User: A glutamate sits on a loop of this target, just ahead of a strand that carries a tyrosine. The protein is an endonuclease from unclassified Haloferuviridae, possibly just one domain of it, and the binder is an antibody Fv.

Target: MTDKANRVYHSWLQSLSQAGWNADKVDSIKFNHGSETAKHQHAKVATAHILRNAGYRIDTEVTHPERGEIDVIAIPTKESQEPFAVELETSPTPETTQDKLERYYDGTPFVECYVVNLSKVGTDVIEMRKDIQMQL

Starting Fv: VH: QVHLEESGGGLVKPGGSLRLSCVASGFTFSDYWMSWIRQAPGKGLEWLSYINPDGSSISNADSMKGRFTISRDNARSSLYLQVHSLRVEDTAVYYCARSNDIFLAPRGAFDHWGQGTLVTVSS VL: QSALTQPPSASGTPGQRVTISCSGSSSNIAISNVHWYQQLPGTAPKLLIYSNNKRPSGVPDRFSGSRSGTSASLAISGLRSEDEADYYCAAWDQYLLLYVFGTGTKVTVL

Co-folded model of the target and the binder:
């Protein structure tokens, strides 16, 4: 990663931390085995790979003491990019999706939160990646 | 300069088939989601299909229902729409369009459009 | 196919402000960015506003957009004769996995 890309990345990490998000300084994929299905874990990995291939750094299981936990965040490495979150939901409704989006935008640097509907995502690895790509 | 040029339209009888083509230049075609959109005479815009950069993910409008097939050939910088079992209501100008979001395309905007190619379905 | 609802027409005199509404749903406009296209007579559509309120290079600042709830709005301030065109909103529908255009609004300059 270039010096410029590194500065952009760390600037956004600082902004997220100042907004109360506990984001690691390491590009990582973390799991919550006790409360996370195998499909959700596989989808998290596929999402992370899609975002890394698009030039983002990622973090997962990103917590906020008052707001909760985000499945995946995309952290820019380019000045033209902005950070966003991805939530992986088994059966989201439009209403619950809108409530979650409002929760993440207020007082945060995130410009978007994409909710992936896992009920529209297959279990085969190749098909899963295609199905998630269509929702990002 | 980004340029998209459609071709392959024409007059066809009901039940006929056509292959529409869109040749791209002035950008790295293989980096972009591409789409077909049509417009019947005097009517609004109707989105038909998206295809991702490597062609592995496709989303189609219900109106296509297995009669239309989107594809791409990145080596030729070309997008295709194979249309079968044409009906009079398929009469329209067919547009090729590029999405402005290289990697997050379903939510993006179409920032460049071709001039369109007219398909007329008439007995 | 589903469509976002727009008024069929809008009009104004030169210099006036015209607004165009775009009505959708909780599965599209409420959770997806809204884009606007201008189609001059006899031409292909052109991107006018993207991501709710952003203008591509070359689009004058008298065009503005906004999104609130399940609705979006395009405003044209300082209306000019060259603004006479059809205008379409569009958004992705996350639950149907479809890109949806509005029904279109014909703007007439009186």
């Amino acid at each position: 990663m270039t010096d410029k890309a590194n500065r952009v990345y760390h600037s956004w990490l600082q902004s997220l931390s100042q907004a109360g998000w506990n984001a690691d300084k390491v590009d990582s994929i973390k799991f919550n085995h006790g409360s996370e299905t195998a499909k959700h874990q596989h989808a998290k990995v596929a999402t992370a790979h899609i975002l890394r291939n698009a030039g983002y750094r990622i973090d997962t299981e990103v917590t906020h003491p008052e707001r909760g936990e985000i499945d995946v965040i995309a952290i820019p490495t380019k000045e033209s990019q902005e950070p966003f979150a991805v939530e992986l939901e088994t059966s989201p409704t439009p209403e619950t999706t809108q409530d979650k989006l409002e929760r993440y935008y207020d007082g945060t640097p995130f410009v978007e939160c994409y909710v992936v509907n896992l009920s529209k995502v297959g279990t085969d690895v190749i098909e899963m990646r295609k199905d998630i790509q269509m929702q990002l | 300069q980004v340029h998209l040029e459609e071709s392959g339209g024409g007059l066809v009888k009901p039940g006929g088939s056509l292959r529409l083509s869109c040749v791209a230049s002035g950008f790295t075609f293989s980096d972009y989601w591409m789409s077909w959109i049509r417009q019947a005479p005097g009517k609004g815009l109707e989105w038909l299909s998206y295809i991702n950069p490597d062609g592995s993910s496709i989303s189609n409008a219900d109106s296509m229902k297995g009669r239309f097939t989107i594809s791409r050939d990145n080596a030729r910088s070309s997008l295709y729409l194979q249309v079968h079992s044409l009906r009079v209501e398929d009469t329209a100008v067919y547009y090729c369009a590029r999405s402005n979001d290289i990697f997050l395309a379903p939510r993006g905007a179409f920032d460049h459009w071709g001039q369109g190619t007219l398909v007329t379905v008439s007995s | 196919q589903s469509a976002l609802t727009q008024p069929p027409s809008a009009s104004g005199t030169p210099g006036q402000r015209v607004t165009i509404s775009c009505s959708g749903s909780s599965s599209n406009i409420a959770i997806s960015n809204v884009h606007w296209y201008q189609q001059l007579p006899g031409t292909a559509p052109k991107l006018l506003i993207y991501s709710n309120n952003k203008r591509p290079s070359g689009v004058p600042d008298r065009f503005s957009g906004s999104r609130s709830g399940t609705s979006a709005s395009l405003a044209i301030s300082g209306l000019r004769s060259e603004d006479e065109a059809d205008y379409y909103c569009a958004a992705w529908d996350q639950y149907l996995l479809l890109y949806v255009f509005g029904t279109g609004t014909k703007v007439t300059v009186l």

How should I read the answers?

Advisor: The structures are modeled, so every effect on binding is a prediction, not a measurement. H: and L: mark the heavy and light chains, each numbered sequentially, and unprefixed residues belong to the target. Each step is compared with the current lead, initially the starting Fv.

User: What does H:R107S do in CDR-H3?

Advisor: It is predicted to impair binding. The arginine rests against Y114, while the serine variant has no reliable pose. The long side chain may help seat this loop. The starting Fv stays the lead.

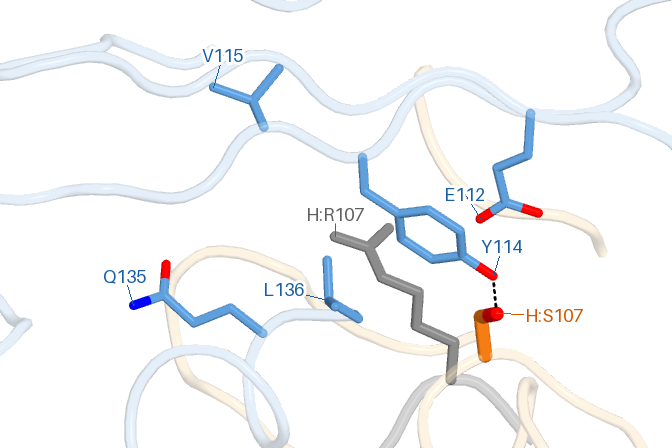
H:R107S near E112 and Y114, with the old side chain gray, the new one orange and target residues blue. Dashes in these pictures mark polar contacts in a single prediction; the description keeps to bonds found in a majority of the models.

User: And L:S32R in CDR-L1?

Advisor: That is a large predicted gain, and it becomes the current lead. Serine makes no stable contact, whereas arginine forms a salt bridge with E112 and lies against Y114. Reaching this pair probably drives the gain, although contacts elsewhere also rearrange.

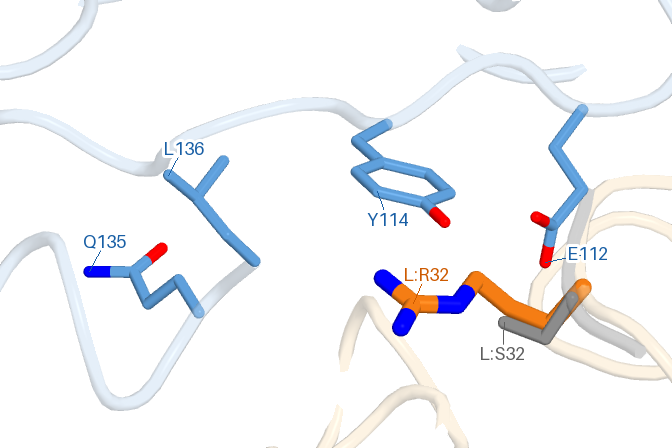
L:S32R near E112 and Y114, with the old binder overlaid on the new pose.

User: What about H:F103D in CDR-H3?

Advisor: It is predicted to be beneficial and is carried forward. Both side chains touch the helix residue A54, and a backbone hydrogen bond to Q133 disappears. The ring seems dispensable, but the contacts don't explain the gain.

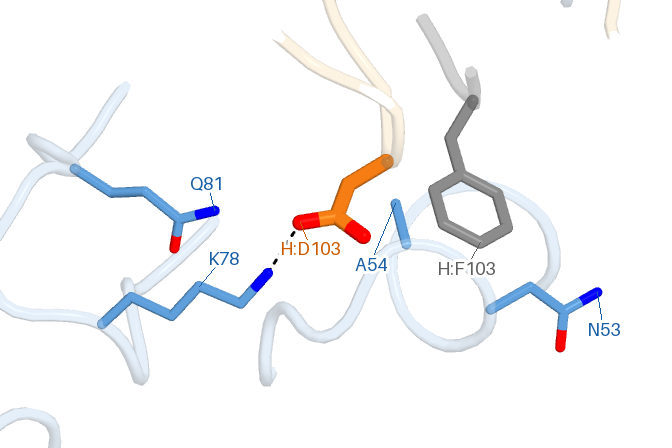
H:F103D near N53, A54 and K78.

User: Suppose L:N33H in CDR-L1 comes with L:Q94I in CDR-L3?

Advisor: The pair is a large predicted loss and is dropped. Histidine keeps a hydrogen bond to E112, but the backbone bond there goes, as does the L:R32 salt bridge. Isoleucine still touches V115 but cannot reproduce glutamine's hydrogen bonds to the V115 and Q135 backbone. Either mutation could be responsible.

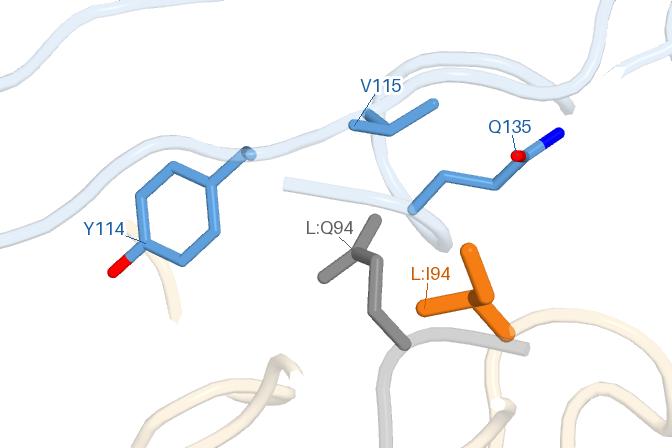
L:Q94I near Y114, V115 and Q135.

User: How does H:L104F fare in CDR-H3?

Advisor: It is predicted to be neutral, so the lead stands. Leucine and phenylalanine both nestle against L51, A54, Y56 and F84. This hydrophobic patch apparently accepts a ring without rewarding it.

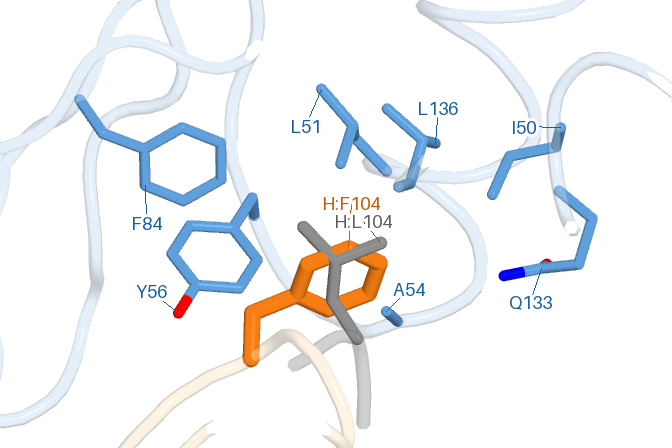
H:L104F among L51, A54, Y56 and F84.

User: And H:L104R at the same position?

Advisor: Again the model predicts no real change, and leucine stays. Arginine leaves the patch and only grazes A54. The contacts don't explain why this costs so little, but filling the patch appears optional.

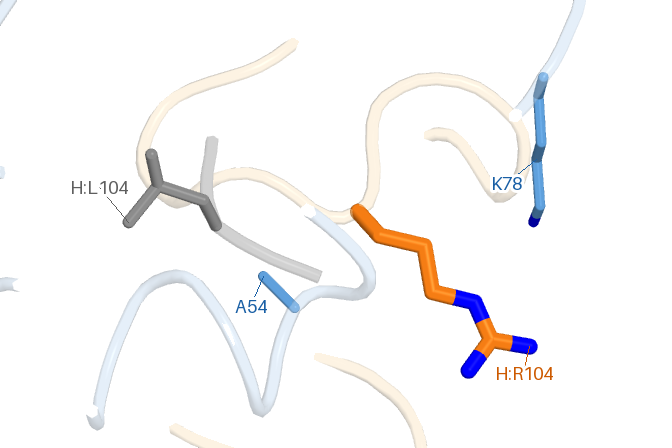
H:L104R near A54 and K78, with the old binder overlaid on the new pose.

User: What does L:Y95H do in CDR-L3?

Advisor: Predicted binding is about the same, and tyrosine is kept. Histidine preserves the contacts with P92, T93 and P94 and the hydrogen bond to T97, while losing the bond to the T93 backbone. A smaller polar ring seems sufficient against these prolines.

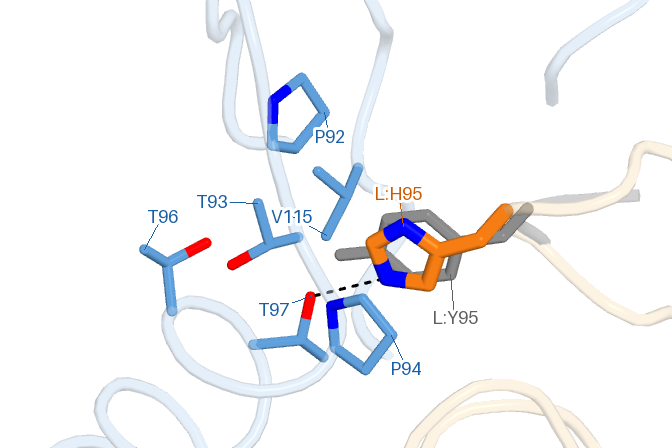
L:Y95H near P92, T93, P94 and T97.

User: What if H:I58Y in CDR-H2 is paired with L:R32L?

Advisor: Together they are predicted to be neutral and are not adopted. Either residue at H:58 only brushes M134. Leucine gives up the salt bridge but still covers E112 and Y114, while H:Y50 gains contact with M134. Coverage may matter as much as charge at L:32, or the new contacts may compensate.

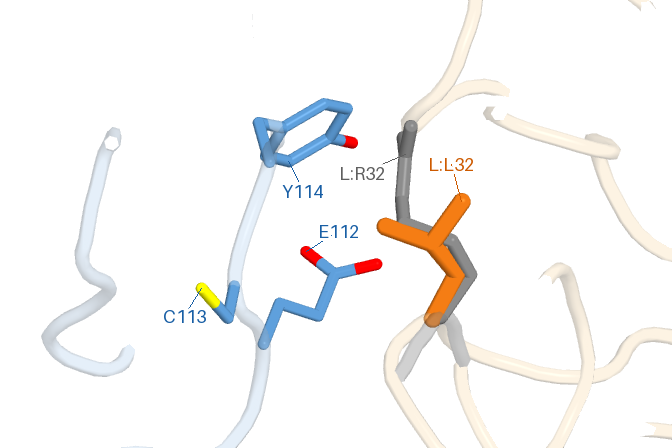
L:R32L near E112, C113 and Y114.

User: How about H:D103N with L:Y95Q?

Advisor: That design is far less likely to bind, by the model, so the lead holds. Asparagine loses A54. Glutamine loses the whole P92 to T97 contact, leaving a backbone hydrogen bond to K120, and the pose shifts. Since histidine is tolerated, losing the ring is a plausible cause, but this step cannot separate the mutations.

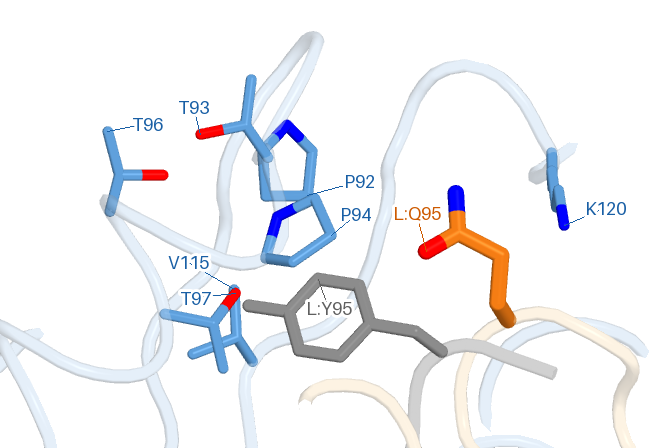
L:Y95Q near P92, P94, T97 and K120.

User: And H:D103Y with L:S26G in CDR-L1?

Advisor: They are predicted to be deleterious and are set aside. Tyrosine adds contact with N53 and restores the backbone bond to Q133. Glycine, like serine, only skims the helix around T97, and L:Y95 loses its packing against T97. The loss fits the earlier preference for aspartate over a ring, though glycine may contribute.

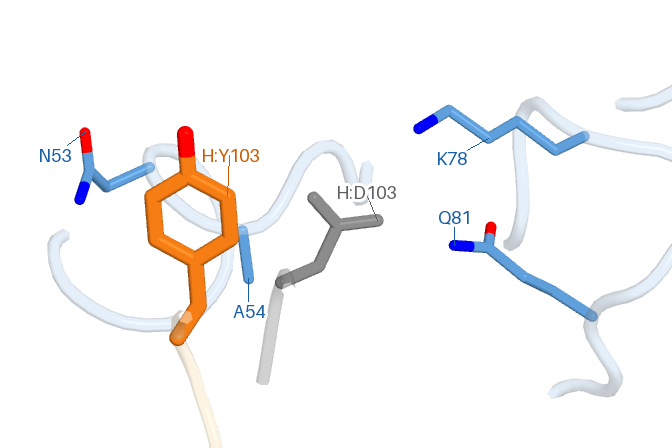
H:D103Y near N53, A54 and K78.

User: What does H:R107S do in the current lead?

Advisor: It is a predicted loss, so arginine stays. Here arginine hydrogen-bonds to the backbone of Q133, M134 and L136, at the end of the target chain. Serine bonds to Y114 instead, which probably cannot replace that hold.

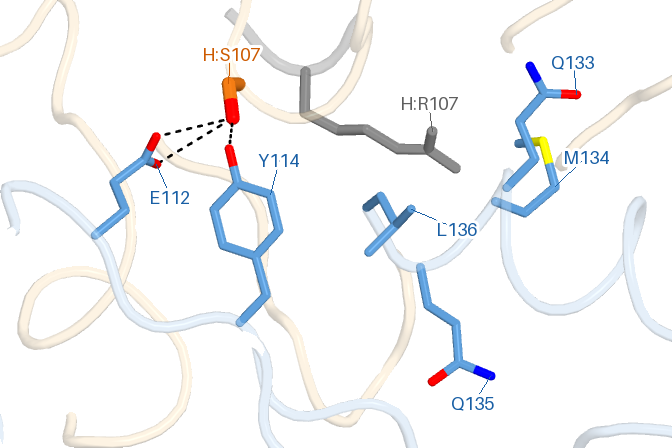
H:R107S near Y114, Q133, M134 and L136.

User: What about H:R107Y with L:A30F in CDR-L1?

Advisor: The combination is predicted to impair binding and is discarded. Tyrosine touches L136 but retains only the M134 hydrogen bond. Phenylalanine reaches Q98 and E102, where alanine merely brushes L101, yet L:I31 and L:Y95 lose packing against T97. Either a looser hold on the chain end or crowding at the helix could account for this.

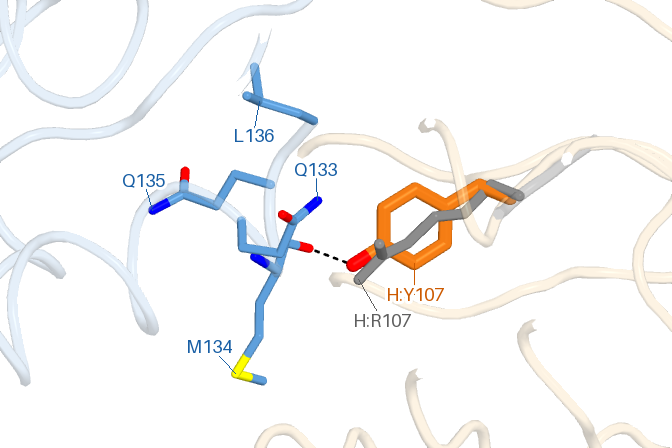
H:R107Y near Q133, M134 and L136.

User: And H:R107S together with L:N33R?

Advisor: The model makes this less likely to bind, leaving the lead unchanged. Serine again trades the chain end for Y114. L:R33 makes a salt bridge to E112 where asparagine makes a hydrogen bond, but L:I31 loses its backbone pairing with C113. The extra charge does not appear to offset the serine.

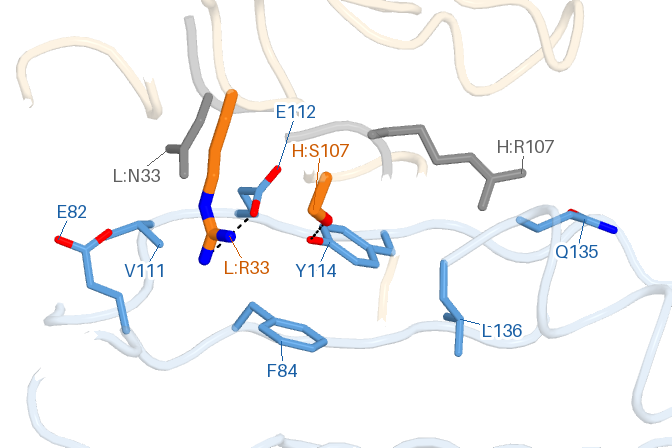
L:N33R and H:R107S near E82, E112 and Y114.

User: How do H:L104K and L:Q94D fare?

Advisor: They are predicted to be strongly deleterious and are not kept. In the lead, leucine fills the hydrophobic patch and glutamine bonds to the V115 and Q135 backbone, but the variant cannot be placed reliably. Because H:104 tolerates arginine, suspicion falls on aspartate, which cannot donate hydrogen bonds as glutamine does. That remains an inference.

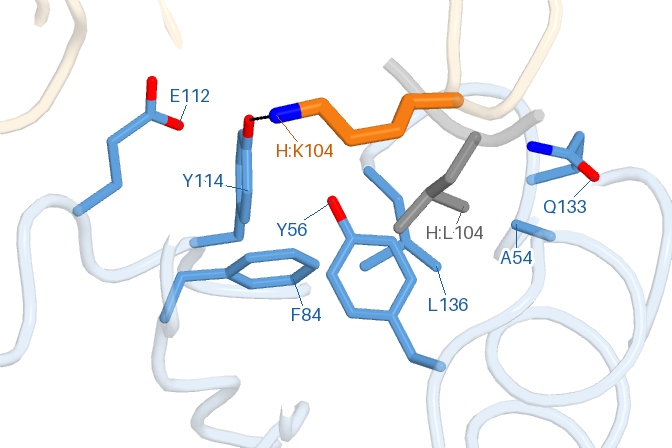
H:L104K near A54, Y56 and F84.

User: What does L:I31S do in CDR-L1?

Advisor: It is predicted to improve binding and becomes the current lead. Serine gives up T97 but keeps L101 and the backbone pairing with C113. L:S26 and L:Q94 gain hydrogen bonds to the backbone of P94 and C113, respectively, while L:Q94 and L:Y95 shed some other contacts. The smaller side chain may let the light chain settle better.

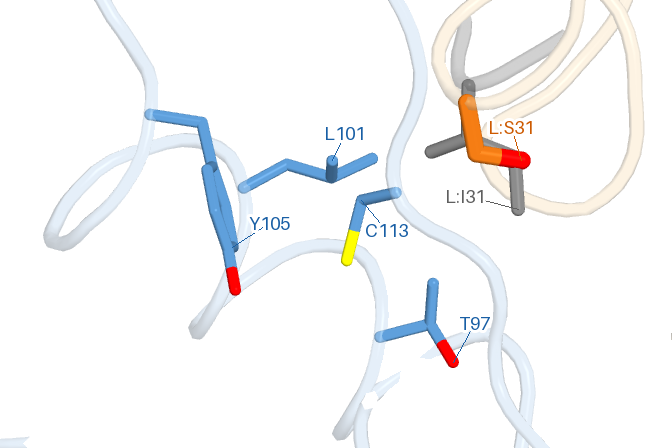
L:I31S near T97, L101 and C113.

User: And H:P106T with H:R107S in CDR-H3?

Advisor: This is a predicted gain, and both are carried forward. In the lead, proline and arginine make only glancing contact with the chain end. Threonine lies against Q135 and L136 and hydrogen-bonds to their backbone. Unlike proline, it has a backbone NH, and both it and H:A105 pair with the L136 backbone. Serine bonds to E112. Threonine plausibly takes over arginine's earlier role, though neither mutation is tested alone in this lead.

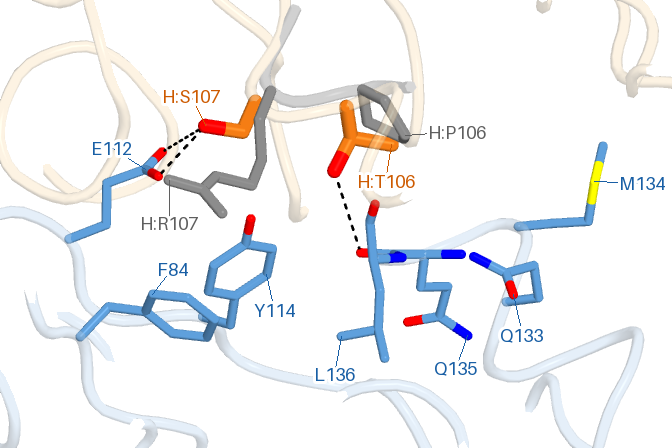
H:P106T and H:R107S near E112, Q135 and L136.

User: Which design comes out best overall?

Advisor: This one, carrying H:F103D, H:P106T, H:R107S, L:I31S and L:S32R. It is far more likely to bind than the starting Fv, by the model, and its interface is predicted with confidence.

Final Fv: VH: QVHLEESGGGLVKPGGSLRLSCVASGFTFSDYWMSWIRQAPGKGLEWLSYINPDGSSISNADSMKGRFTISRDNARSSLYLQVHSLRVEDTAVYYCARSNDIDLATSGAFDHWGQGTLVTVSS VL: QSALTQPPSASGTPGQRVTISCSGSSSNIASRNVHWYQQLPGTAPKLLIYSNNKRPSGVPDRFSGSRSGTSASLAISGLRSEDEADYYCAAWDQYLLLYVFGTGTKVTVL

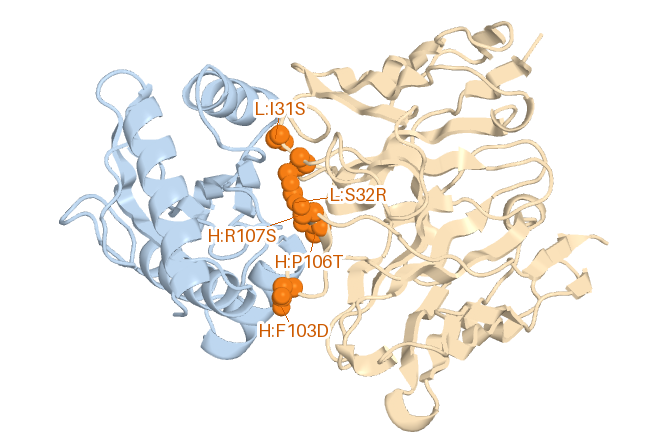
The whole final complex, with the target pale blue, the binder pale orange and the changed side chains as orange spheres.

User: So what does this target want from a binder?

Advisor: The predictions favor a side chain at L:32 long enough to cover E112 and Y114, with arginine best supported, and asparagine beside it at L:33. Along the C113 to V115 strand, they favor a small residue at L:31 and a hydrogen-bond donor, glutamine, at L:94. At L:95, a tyrosine or histidine ring suits the surface around P94.

In CDR-H3, they favor hydrogen bonds to the backbone at the target's chain end, from either H:R107 or H:T106 accompanied by H:S107. Aspartate is preferred to phenylalanine at H:103, while H:104 accepts leucine, phenylalanine or even arginine.

They argue against removing H:R107 with nothing else holding the chain end. Replacing L:Q94 or removing the L:95 ring also looks risky, though those large predicted losses all come from paired mutations.